# Side-chain substitutions at a nanobody interface with an MqsR family toxin

The site on this target, a type II toxin-antitoxin system MqsR family toxin from Pseudomonadota, poses a mixed chemical problem. Aliphatic side chains and a tryptophan lie among glutamines and charged residues, so a binder must cover nonpolar surface while accommodating the polar groups around it. The binder here is a 116-residue nanobody (VHH). All structures and outcomes are computed predictions, and none is measured.

Target sequence: MPVKRRPHHDLARVKAKFATTDTLEATSTAIRNARDLGYSLLDIVAAVQALQHRDFVKSETAHSPPNSKVWHDTYNLAWDERFLYLKFAGETLIDVVLTSFKEVNND

Starting nanobody: QLQLVESGGGLVQAGGSMRLSCAASGSIIGDFLGWHRQAPGKQRELVAAIIPDLELYDDSVKGRFTISRDNTKNTVYLQMNSLKVEDTAVYYCARFDLSRGRRMYWGQGTQVTVSS

Numbering is sequential along each chain and follows no antibody scheme. Every substitution is in the binder, and each mutant is compared with the reference, the best design up to that point.

## Mutant 1: S to D at position 99

The binder is changed by S to D at position 99, with no net effect on predicted binding. Both residues hydrogen-bond to target R54 through the CDR3 backbone, which may explain why the added charge matters little. The starting design remains the reference.

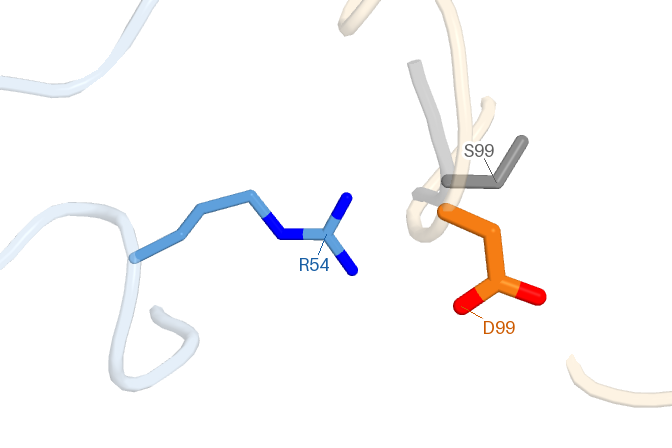
S to D at position 99 beside target R54, with the old side chain gray, the new one orange and target residues blue. Each close-up shows one of several predicted models, with close polar atoms joined by dashes; the text counts only contacts that most of the models share.

## Mutant 2: M to F at position 104

The mutant with M to F at position 104 should bind about as well as the reference, according to the prediction. This CDR3 methionine rests against target D80, and phenylalanine also reaches target W79. The added contact brings no evident benefit, and methionine stays.

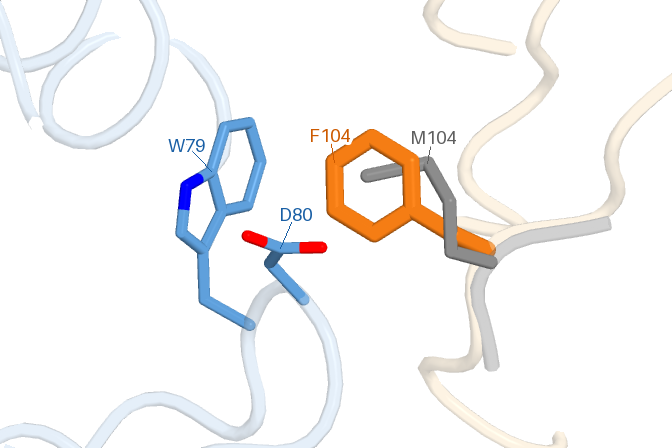
M to F at position 104, with target W79 and D80.

## Mutant 3: F to N at position 32

Modelling suggests that F to N at position 32 severely hinders recognition of the target. The CDR1 phenylalanine lies against target A46 and W79, whereas the mutant cannot be placed reliably. A small polar amide is probably a poor cover for this nonpolar patch.

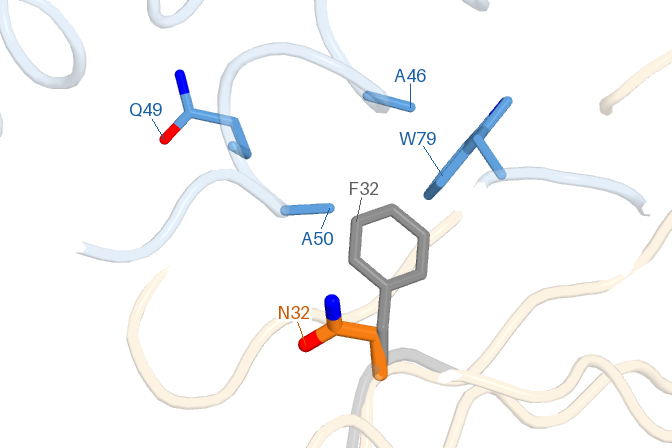
F to N at position 32, overlaid on the reference pose, with target A46, Q49, A50 and W79.

## Mutant 4: F to D at position 96, R to Y at 102, M to H at 104

These CDR3 substitutions give what is predicted to be a much worse binder. In the reference, F96 covers target A50, A78 and W79, while binder R102 hydrogen-bonds to the backbone of target A50 and forms a salt bridge with target D55. No dependable pose remains. Burying aspartate is plausibly costly, but its effect cannot be separated from the others.

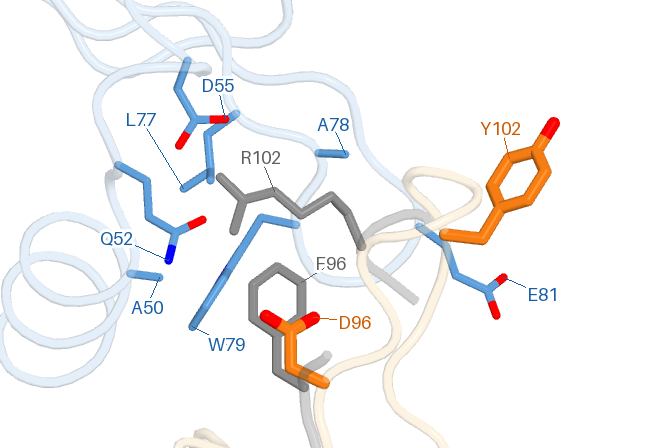
R to Y at position 102 and F to D at 96, overlaid on the reference pose, near target A50, D55 and W79.

## Mutant 5: L to M at position 56, R to T at 102, M to R at 104

The computed outcome for target engagement is a large loss. Binder L56 in CDR2 ordinarily meets V45 and A46 on a target helix, but the mutant's placement is uncertain. Threonine cannot reproduce the arginine salt bridge, which is one possible cause among several.

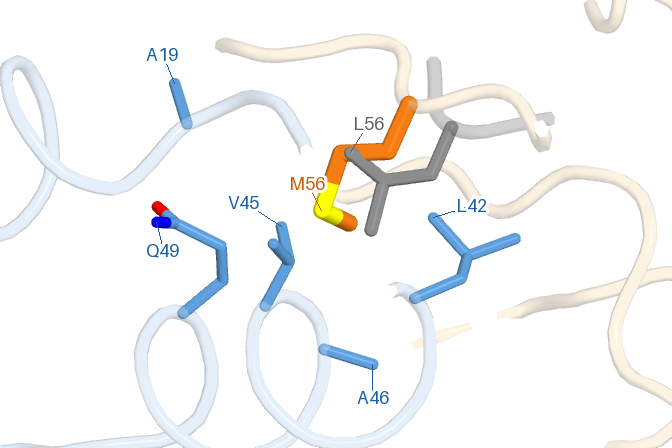
L to M at position 56, near target L42, V45 and A46.

## Mutant 6: L to W at position 56, R to H at 102, M to N at 104

A severe impairment of predicted binding follows from these substitutions, and again no trustworthy complex emerges. Tryptophan may crowd target V45 and A46, and the shorter, mostly neutral histidine is probably a poor partner for target D55.

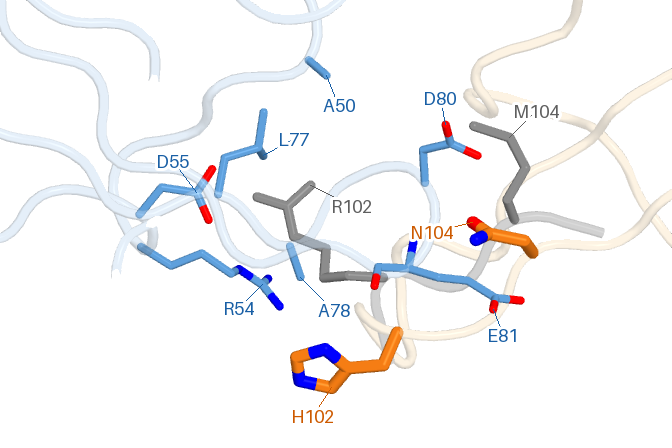
R to H at position 102 and M to N at 104, overlaid on the reference pose, near target A50, D55 and D80.

## Mutant 7: I to V at position 51, S to N at 99, R to A at 102

This mutant is expected to bind less tightly than the reference. Binder V51 in CDR2 still touches target Q49, and binder N99 keeps the backbone bond to target R54. Alanine at 102 loses the bonds to target A50 and D55 and only grazes A78, making it the likeliest cause, though it is not tested alone.

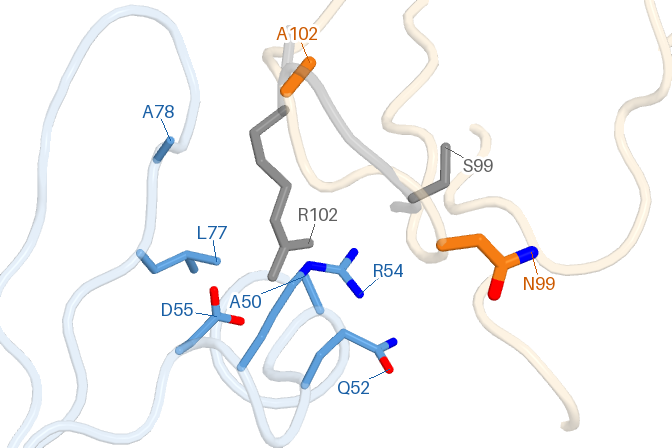
R to A at position 102 and S to N at 99, near target A50, R54, D55 and A78.

## Mutant 8: L to Y at position 98

Modelling suggests that L to Y at position 98 hinders recognition. The CDR3 leucine contacts target A50. Tyrosine keeps that contact, reaches target Q52, hydrogen-bonds to the A50 backbone and adds a backbone bond to target R54. These richer contacts do not explain the loss.

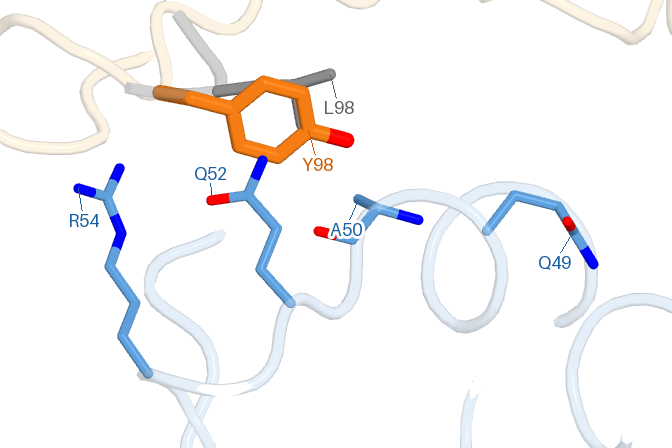
L to Y at position 98, with target Q49, A50, Q52 and R54.

## Mutant 9: F to L at position 32, L to M at 98, S to G at 99

This combination is predicted to be a better binder. Binder L32 preserves the packing against target A46 and W79, and binder G99 keeps the backbone bond to target R54. Binder M98 still meets target A50 and gains both packing and a backbone hydrogen bond with target Q52. Flexible methionine may fit this spot better, but no substitution can be credited individually. All three pass into the new reference.

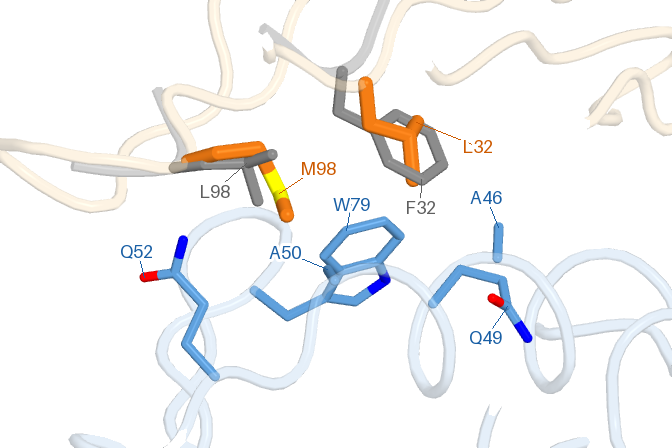
F to L at position 32 and L to M at 98, near target A46, A50, Q52 and W79.

## Mutant 10: D to M at position 58, F to L at 96, R to W at 102

The modelled result for engagement is a large loss. Binder D58 in CDR2 only skims target L42, whereas binder F96 covers target A50 and W79, and binder R102 bonds to target A50, Q52 and D55. The mutant has no reliable pose, and the CDR3 changes seem the likelier causes.

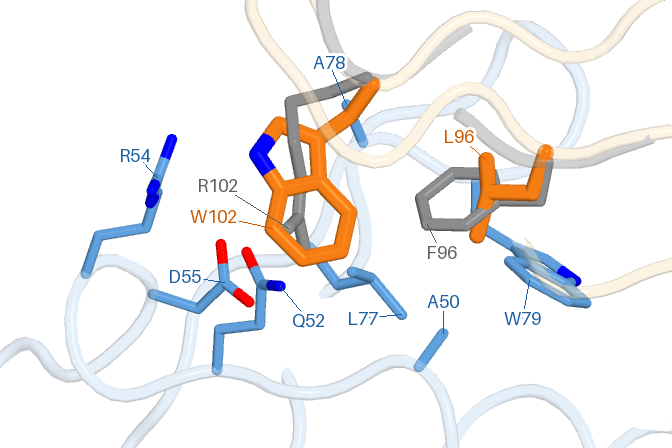
R to W at position 102 and F to L at 96, overlaid on the reference pose, near target A50, D55 and W79.

## Mutant 11: M to W at position 104

The binder is changed by M to W at position 104, and predicted binding is impaired. Both side chains lie against target W79 and D80, so the contacts offer no explanation. The indole may be too bulky, given that phenylalanine is tolerated in the starting design.

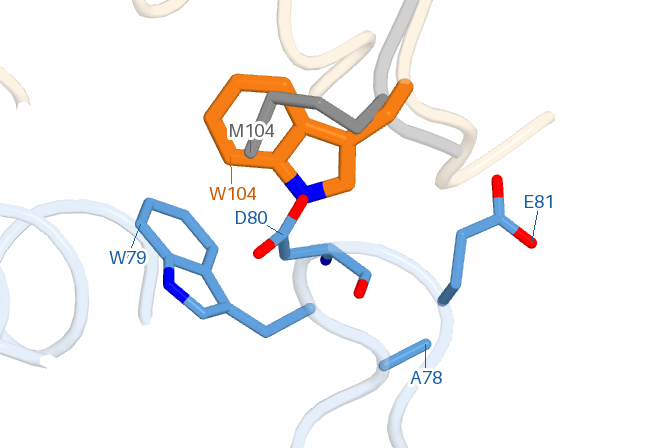
M to W at position 104, with target A78, W79, D80 and E81.

## Mutant 12: F to Y at position 96

The mutant with F to Y at position 96 is expected to bind more tightly than the reference. The ring stays against target A50 and W79, and a hydrogen bond forms to the backbone of target A78, presumably through the new hydroxyl. This apparently outweighs the loss of the hydrogen bond between binder R102 and target Q52. Y96 joins the reference.

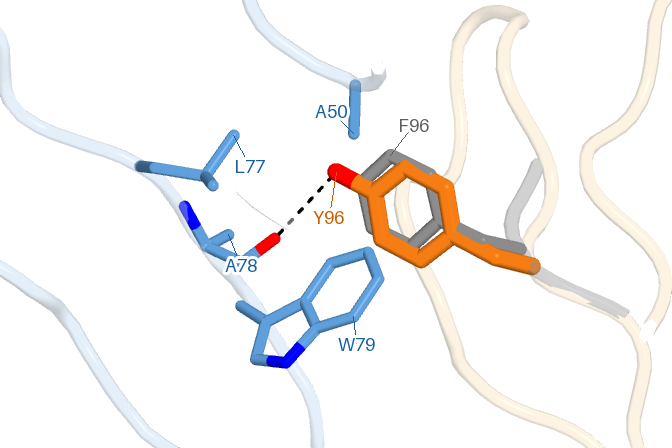
F to Y at position 96, with target A50, L77, A78 and W79.

## Mutant 13: L to D at position 32, L to T at 56, R to Y at 102

Modelling suggests that these substitutions greatly hinder recognition, leaving no credible docked arrangement. The leucines that cover target V45, A46 and W79 become charged or polar, and target D55 loses its salt-bridge partner. Any of these changes could contribute.

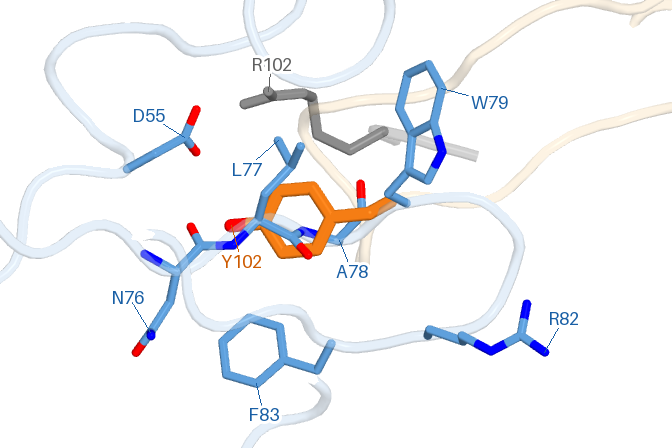
R to Y at position 102, overlaid on the reference pose, near target D55, L77, A78 and W79.

## Mutant 14: L to I at position 32, R to F at 100, R to Y at 102

The prediction marks this mutant as a much worse binder, and its pose is unresolved. Isoleucine keeps position 32 nonpolar, and binder R100 in CDR3 makes only glancing contact with target R54. Suspicion therefore falls on the loss of binder R102, although isoleucine's branching could also matter.

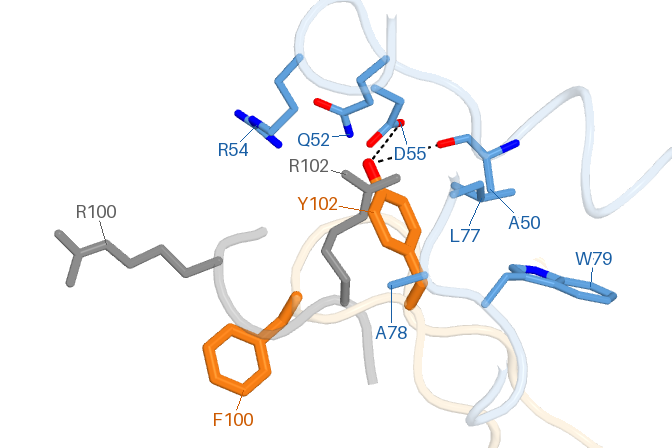
R to Y at position 102 and R to F at 100, near target A50, Q52, R54 and D55.

## Mutant 15: M to W at position 104, alongside Y96

The computed outcome of M to W at position 104 in this background is a loss of engagement. Tryptophan keeps methionine's contacts with target W79 and D80, but binder L32 no longer meets W79. The large ring may disturb neighbouring packing.

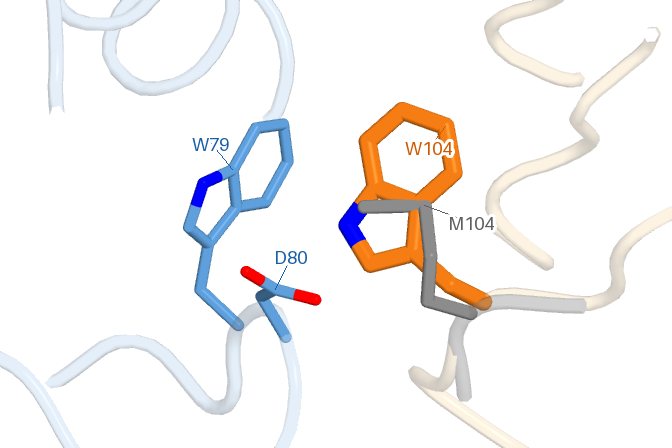
M to W at position 104, with target W79 and D80.

## Mutant 16: Y to P at position 96

Changing Y to P at position 96 sharply impairs predicted binding, and the nanobody cannot be positioned with confidence. Proline lacks the aromatic ring that covers target A50 and W79 and the hydroxyl that can reach A78. It may also distort CDR3.

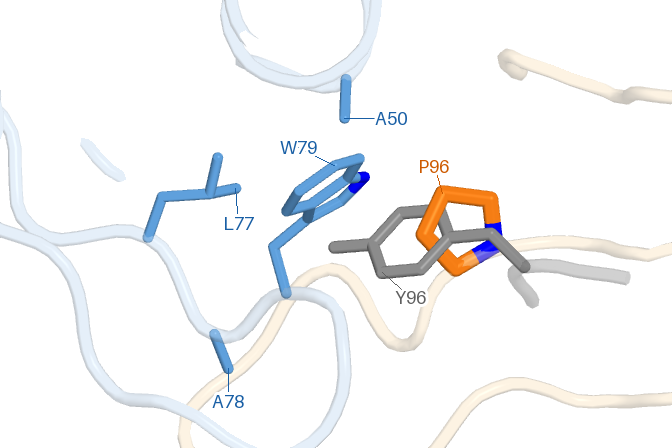
Y to P at position 96, overlaid on the reference pose, with target A50, L77, A78 and W79.

## Mutant 17: L to E at position 54

The mutant with L to E at position 54 is expected to bind far less tightly than the reference. The CDR2 leucine sits against target A19 and Q49, whereas glutamate scarcely reaches A19. Binder L56 also loses target A46, while binder L32 gains target Q49. The carboxylate probably resists burial and shifts the surrounding packing.

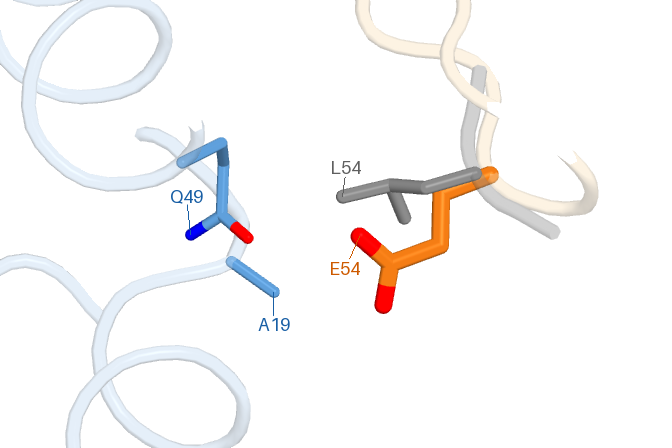
L to E at position 54, with target A19 and Q49.

## The final design and what the target favors

Mutant 12 is the best design overall and is predicted to bind far better than the start. It carries F to L at position 32, F to Y at 96, L to M at 98 and S to G at 99.

Final sequence: QLQLVESGGGLVQAGGSMRLSCAASGSIIGDLLGWHRQAPGKQRELVAAIIPDLELYDDSVKGRFTISRDNTKNTVYLQMNSLKVEDTAVYYCARYDMGRGRRMYWGQGTQVTVSS

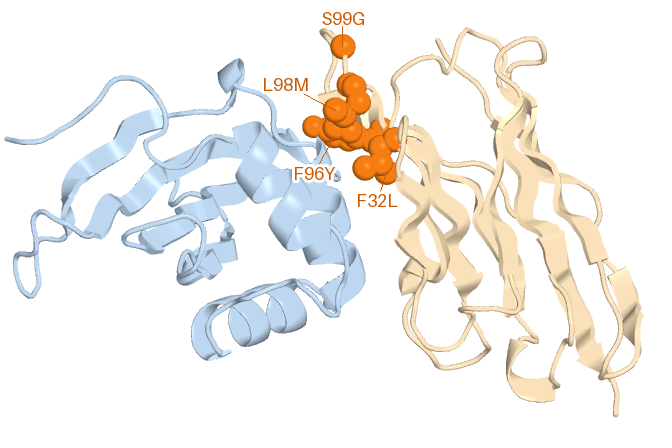
The whole final complex, with the target pale blue, the binder pale orange and side chains that differ from the start as orange spheres.

The predictions favor nonpolar cover over the target's helical surface and W79. In the confidently modelled final complex, this comes from binder L32, L46, I51, L54 and L56, with M98 and M104 in CDR3. Position 96 does best with tyrosine, which combines ring packing with a bond to the target backbone. Binder R102 pairs with target D55 despite the nearby positive charge of target R54. Every mutant lacking that arginine fares worse, although each also carries other substitutions. Framework K62 pairs with target D22, which also lies near the like-charged binder D59, but neither binder position is tested.

Position 99 interacts through its backbone and appears tolerant. The predictions argue against polar or charged replacements at 32 and 54, proline at 96, tyrosine at 98 and tryptophan at 104. They favor preserving the nonpolar packing and R102 over adding bulk merely to gain contacts.